Designing a nanobody against a cytoplasmic protein from Pseudomonadota

A leucine on a helix near the C-terminus lay at the heart of the binding site, ringed by nanobody side chains. It belonged to the target, a cytoplasmic protein from Pseudomonadota, of which the sequence used may be a single domain.

Target sequence: MNDFDADALKRLVTVTMPFGKHKGTVIADLPGNYLNWFAREGFPPGQIGALLALMHELDHNGLSHLLRPLRGRT

Starting nanobody: QVQLVESGGGMVQPGGSLRLSCAASGFIFHLALMSWVRRAPGKGPEWVSTIDVYNGIANYADSVKGRFTISRDNAKNTLYLQMNSLKPEDTALYYCAAVDSRKLKLHWGQGTQVTVSS

Co-folded model of the target and the binder:
């Protein structure tokens, strides 16, 4: 049973920032300097913090396009 | 501990073919989003291809579309990249990358060198 895990990754391209300067922006579309700020100051707890941390790592390594298959389905 | 070990690189003439492999361990392979990424000399990383977890649907960078094919064998915990019609521009260190959907972590290997010499 592994359908739950696919939903977790799709949240990078569907969930929007719930607060702050970029409220309403999809996590995968957040600017790199905003993600870097969280990396320096600390990611929020819970799901949103886990998504921001992963998105920061992808963006920092120039791997944002890695998510393209997930975007084409929604 | 997570390991991603790329192999199958080498020197090939333009127009030639290579098949890269990435052997994976230390995470649940069939639950990972798998990708190939390359780094040419003096350049930053360039995404090549990603294959989805569930249905095997793949996406490709425009520069490789039609020439490269990504595939996975979940029974062997192995990711592949079939590279055809190779060009000198394809010369790079090729990395396997995995996004572990359970832990939401990015992993990648040491890379395998592909050199296309004219």
């Amino acid at each position: 049973m592994n359908d739950f895990d696919a939903d977790a990754l799709k949240r990078l391209v569907t969930v929007t920032m719930p607060f702050g300067k970029h409220k309403g922006t999809v996590i995968a579309d957040l600017p790199g300097n905003y993600l870097n700020w969280f990396a320096r100051e600390g990611f929020p707890p819970g799901q949103i913090g886990a998504l921001l941390a992963l998105m920061h790592e992808l963006d920092h390594n120039g791997l944002s396009h890695l998510l393209r298959p997930l975007r084409g389905r929604t | 501990q997570v390991q991603l070990v790329e192999s199958g690189g080498g020197m090939v003439q333009p127009g030639g073919s290579l098949r890269l492999s990435c052997a994976a361990s230390g995470f649940i392979f069939h639950l990972a989003l798998m990708s190939w990424v390359r780094r040419a000399p003096g350049k930053g990383p360039e995404w090549v291809s990603t294959i989805d977890v569930y249905n095997g649907i793949a996406n490709y960078a425009d520069s490789v579309k039609g020439r490269f094919t990504i595939s996975r064998d979940n029974a062997k915990n192995t990711l592949y990249l079939q590279m055809n019609s190779l060009k000198p521009e394809d010369t790079a260190l090729y990395y396997c990358a995995a996004v572990d959907s359970r832990k939401l972590k990015l992993h990648w290997g040491q890379g395998t060198q592909v050199t296309v010499s004219s």

That leucine, target L66, touched binder L33, S35, W47, T50 and V99, and its backbone formed a hydrogen bond with T50. The binder's CDR3 loop covered target L9, L54, E57 and L58, its framework met target L63, and binder D52 formed a salt bridge with target R73. All structures were computed, and each change in binding was a model's assessment of the interface, not a measurement.

1. L31G and N59A together made predicted binding stronger than that of the starting design, and this variant became the running best. Binder position 31, in CDR1, had no steady target contact before or after. In CDR2, A59 lay against target R68 and P69 as the asparagine had, suggesting that the amide was dispensable. Binder K65 also came near the like-charged target R68. These contacts did not explain the gain.

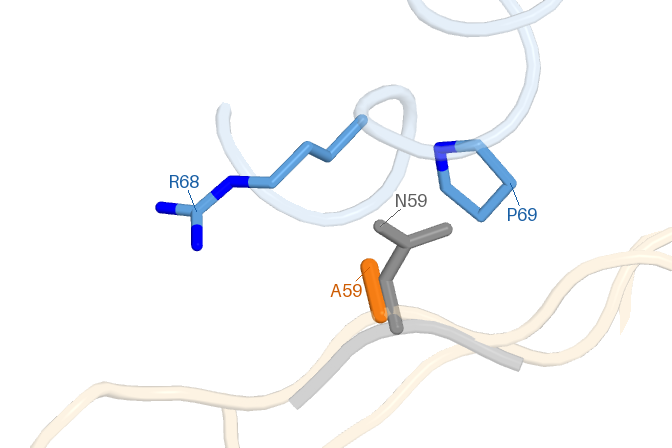
N59A beside target R68 and P69, with the old side chain in gray, the new one in orange and target residues in blue. Only one of the repeated predictions is pictured each time, with dashes for its possible hydrogen bonds; the discussion ignores those that don't recur across predictions.

2. With D100M and L104V, both in CDR3, predicted affinity fell far below that of the running best, and neither was kept. Binder D100 had only grazed target L9, whereas L104 had rested on target L9, A50 and L54. The shorter valine may have fallen short of that nonpolar patch, but the variant could not be placed reliably, so its contacts were unknown.

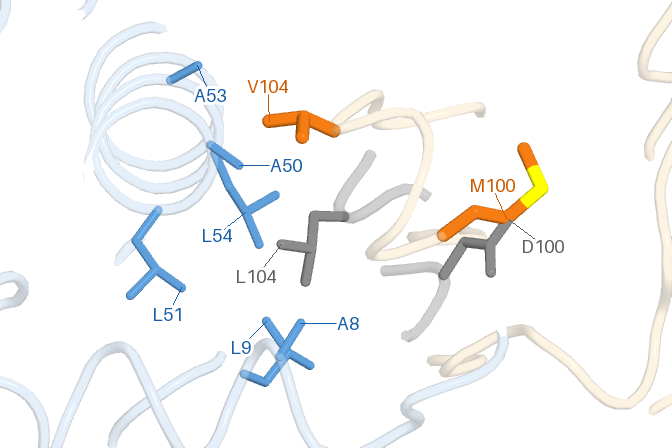
L104V and D100M with target L9, A50, L51 and L54.

3. The pair T50M and S101L gave much weaker predicted binding and was discarded. Binder T50, in CDR2, had touched target L66 and P69 and hydrogen-bonded to the L66 backbone, while S101 in CDR3 had met target L9. No dependable complex emerged. Methionine lacks threonine's hydroxyl, and both replacements added bulk, so a lost hydrogen bond or crowding was plausible.

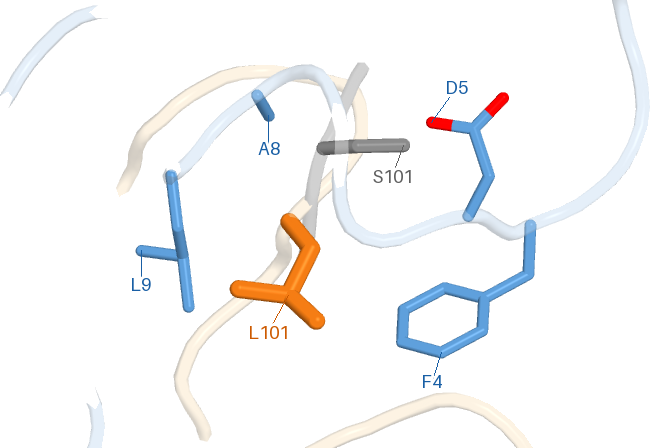
S101L with target F4, D5, A8 and L9.

4. Predicted affinity dropped sharply with S35Y and V53Y, leaving the running best unchanged. Binder S35, in CDR1, had sat against target L66, and V53 in CDR2 had just brushed target A6. A tyrosine ring may not have fitted the space that serine occupied, although the variant's position was too uncertain to show a clash.

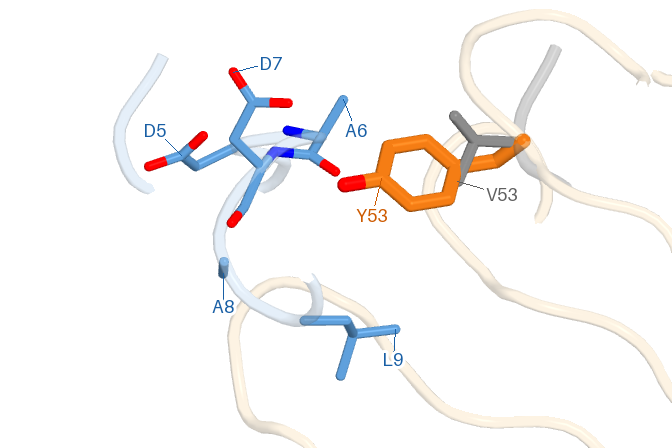
V53Y, overlaid on the earlier design's pose, with target D5, A6 and D7.

5. V99M and S101M weakened predicted binding greatly and were set aside. Binder V99, in CDR3, had nestled among target L9, L54 and L66, with binder S101 also against L9. The new contacts could not be established. Methionine is nonpolar enough for a leucine cluster, so the length of the new side chains seemed a likelier problem than their chemistry.

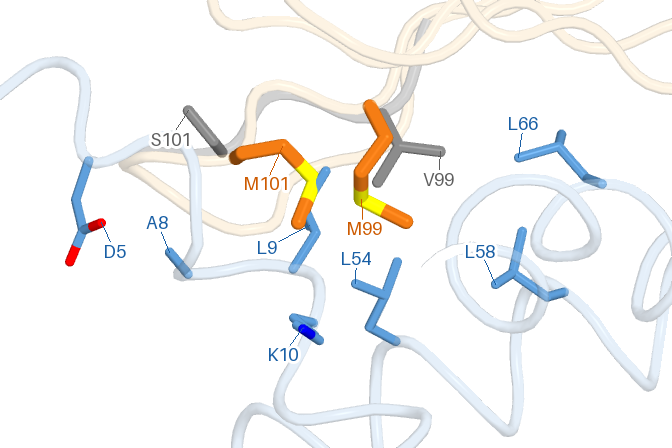
V99M and S101M, overlaid on the earlier design's pose, with target L9, L54 and L66.

6. When H30D was combined with L106A, predicted affinity fell steeply, and the running best stood. Binder H30, in CDR1, had made only glancing contact with target F4, while L106 in CDR3 had lain across target E57 and L58. Alanine probably gave up much of that packing, but with no trustworthy structure the added negative charge could not be excluded as a cause.

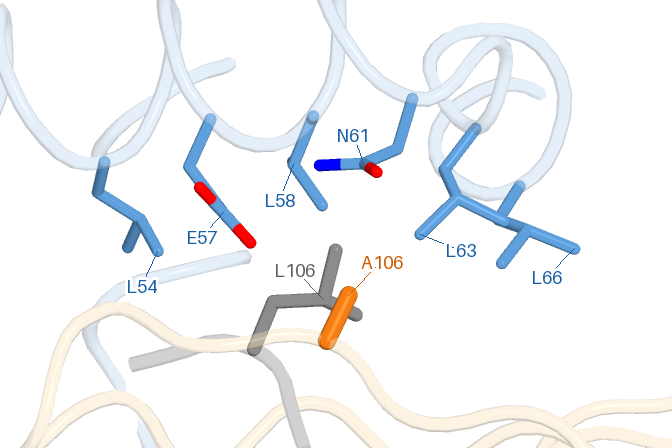
L106A with target L54, E57, L58 and L63.

7. L33F with L106N left predicted binding far weaker, and both were dropped. Binder L33, in CDR1, had fitted against target L66 and L70, where a rigid ring may have been too large. Asparagine put a polar amide where binder L106 had covered target E57 and L58. Either could have spoiled the fit, and the new interface remained undefined.

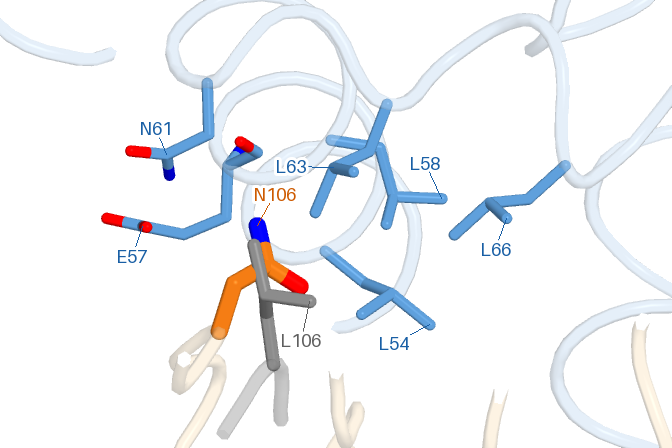
L106N with target E57, L58, N61 and L63.

8. Pairing D52W with L106N lowered predicted affinity greatly, so the variant was not kept. In CDR2, tryptophan removed the charge that had paired with target R73, while asparagine again replaced the leucine against target E57 and L58. No reliable arrangement was found. Repeated losses pointed to a role for binder L106, although it was never mutated alone.

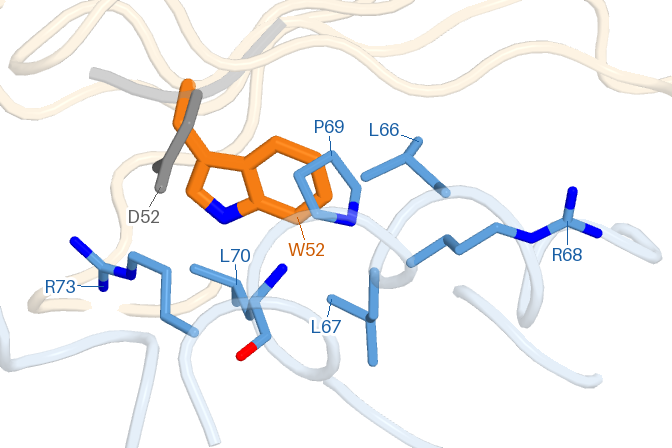
D52W, overlaid on the earlier design's pose, with target P69, L70 and R73.

9. Predicted binding was much weaker with D52L and L104D, and the running best was retained. Leucine could not preserve the salt bridge to target R73, and aspartate put a charge where binder L104 had met target L9, A50 and L54. Burying an unpaired carboxylate is costly and may have contributed, but the new contacts were uncertain.

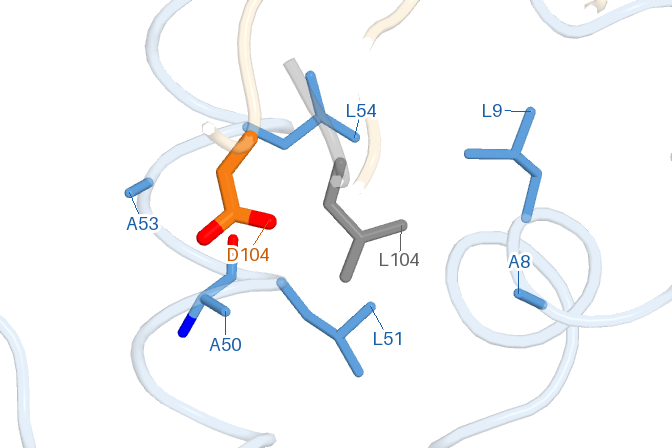
L104D, overlaid on the earlier design's pose, with target L9, A50 and L54.

10. L33V and S101E brought a large fall in predicted affinity and went no further. Valine shortened the binder side chain that had reached target L66 and L70, and glutamate replaced the small, neutral serine beside target L9. Looser packing or a charge against leucine could have been responsible; no credible complex was available to distinguish them.

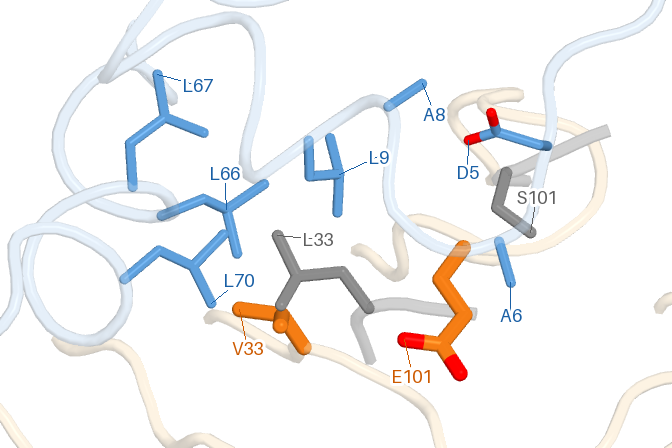
S101E and L33V with target D5, L9, L66 and L70.

11. The variant carrying Y54V and L104W had far weaker predicted binding and was rejected. Binder Y54, in CDR2, had skimmed target F4 and A6, while L104 had occupied the patch formed by target L9, A50 and L54. With the nanobody's placement unresolved, the effect of removing one aromatic ring could not be separated from that of adding another.

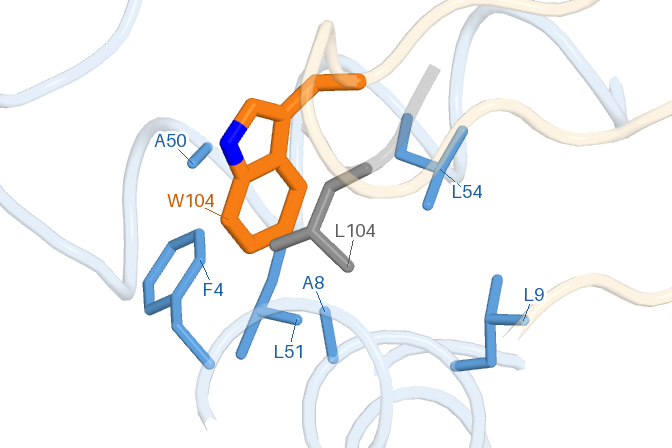
L104W with target L9, A50, L51 and L54.

12. After D52M and S101R, predicted affinity fell a long way, and neither mutation was adopted. Methionine could not form the salt bridge to target R73, and arginine introduced a long, charged side chain where serine had touched target L9. The new contacts were unclear. Every enlargement of binder S101 had accompanied a loss, hinting at limited room, though always alongside another mutation.

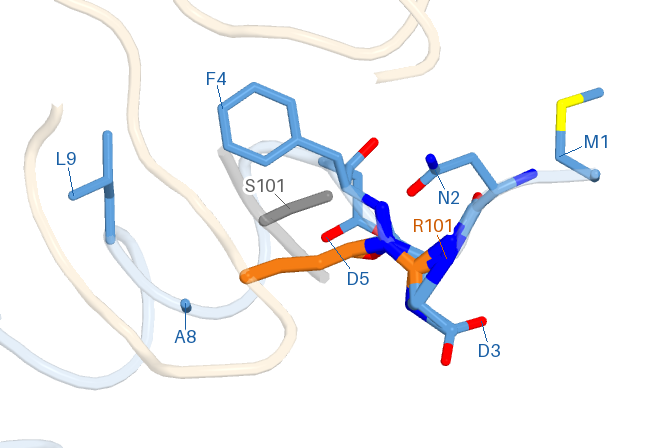
S101R with target D3, F4, D5, A8 and L9.

13. With H30S and D52I, predicted affinity rose, and both entered the running best. Binder S30 formed a hydrogen bond with target D3, where histidine had only brushed target F4. Binder I52 exchanged the salt bridge to target R73 for nonpolar contact with F4, and binder R102 gained hydrogen bonds to the backbone of target N2 and D3. The salt bridge therefore appeared dispensable. Earlier losses involving position 52 may have reflected side-chain shape or the accompanying mutations.

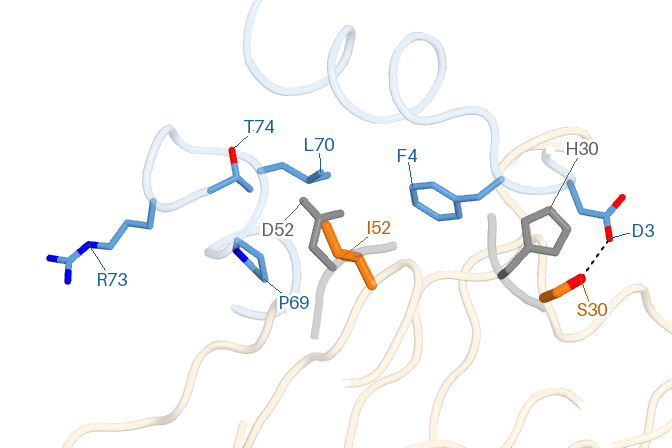
D52I and H30S with target D3, F4, P69, L70 and R73.

14. T50E and R102T made predicted binding much weaker than that of the new running best and were discarded. Binder T50 had hydrogen-bonded to the backbone of target L66, and R102 in CDR3 to that of target N2 and D3 while leaning on D5. The variant had no well-defined placement. Glutamate was probably a poor substitute for the small hydroxyl side chain, and threonine lacked arginine's reach and charge.

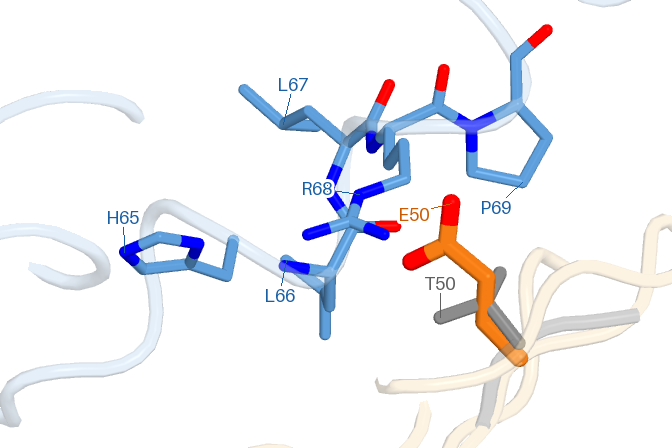
T50E, overlaid on the earlier design's pose, with target H65, L66 and P69.

15. Predicted affinity fell heavily with A32F and L33V in CDR1, so the running best stayed as it was. Binder A32 had scarcely reached target F4, whereas L33 had lain among target F4, L9, L66 and L70. The new contacts were undetermined. Another loss with L33V suggested that leucine's length mattered, although the neighbouring ring might also have crowded the site.

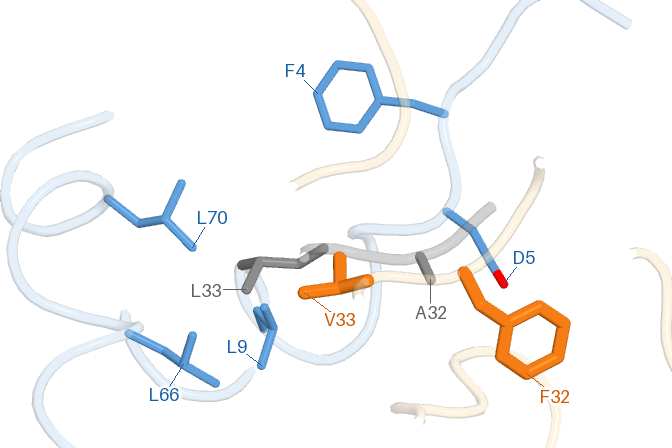
L33V and A32F with target F4, L9, L66 and L70.

16. V99I and L104W strengthened predicted binding and were carried forward. Binder I99 met target L12 and L54, where valine had met L9, L54 and L66. Binder position 104 left target A50 and L54 for R11, L12, Q47 and L51, a broad surface that plausibly suited an indole ring. Binder P45 gained contact with target L63, and I52 with target P69 and L70. Meanwhile, binder S30 lost its hydrogen bond to target D3, and S101 lost its contact with target F4 and its hydrogen bond to the D5 backbone. Since L104W had accompanied a loss in trial 11, its value appeared to depend on the surrounding sequence.

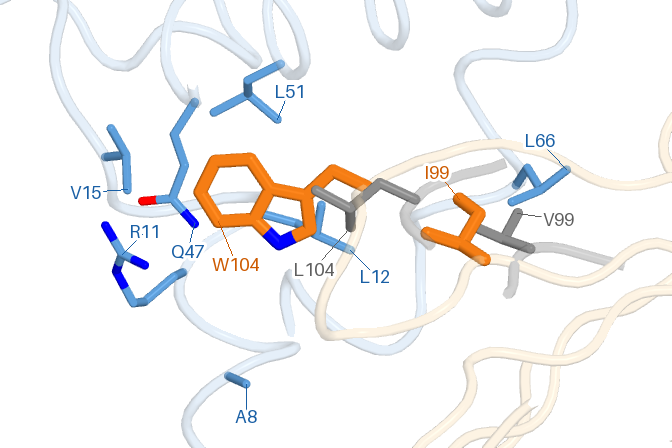
L104W and V99I with target R11, L12, Q47 and L51.

The best design overall carried H30S, L31G, D52I, N59A, V99I and L104W. Its predicted binding was far stronger than that of the starting nanobody, and its interface was modelled with confidence.

Final nanobody: QVQLVESGGGMVQPGGSLRLSCAASGFIFSGALMSWVRRAPGKGPEWVSTIIVYNGIAAYADSVKGRFTISRDNAKNTLYLQMNSLKPEDTALYYCAAIDSRKWKLHWGQGTQVTVSS

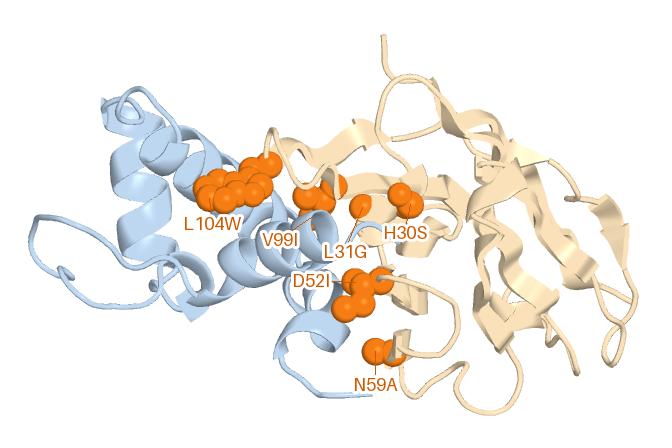
The whole final complex, with the target in pale blue, the binder in pale orange and the side chains that differ from the start as orange spheres.

For this target, the predictions favored a largely nonpolar binder surface fitted to its leucine-rich helices. Binder L33, S35, W47 and T50 enclosed target L66, with the threonine supplying a hydrogen bond to its backbone, while framework V37, P45 and W108 covered target L63. In CDR2, the favored design placed a branched, nonpolar I52 against target P69 and L70 and a small A59 beside target R68. In CDR3, it paired a branched I99 on target L12 and L54 with an aromatic W104 reaching target R11, L12, Q47 and L51, and it kept a small S101 and a full-length L106.

The predictions disfavored variants that enlarged binder positions 35, 50 or 101, replaced the leucines at 33 or 106, put methionine at 99, or put valine or aspartate at 104. Because every mutation came with a partner, these preferences were inferred from combinations. Taken together, they favored preserving the close fit around target L66 and extending nonpolar contact outward from it, while keeping new charges off the leucine patches.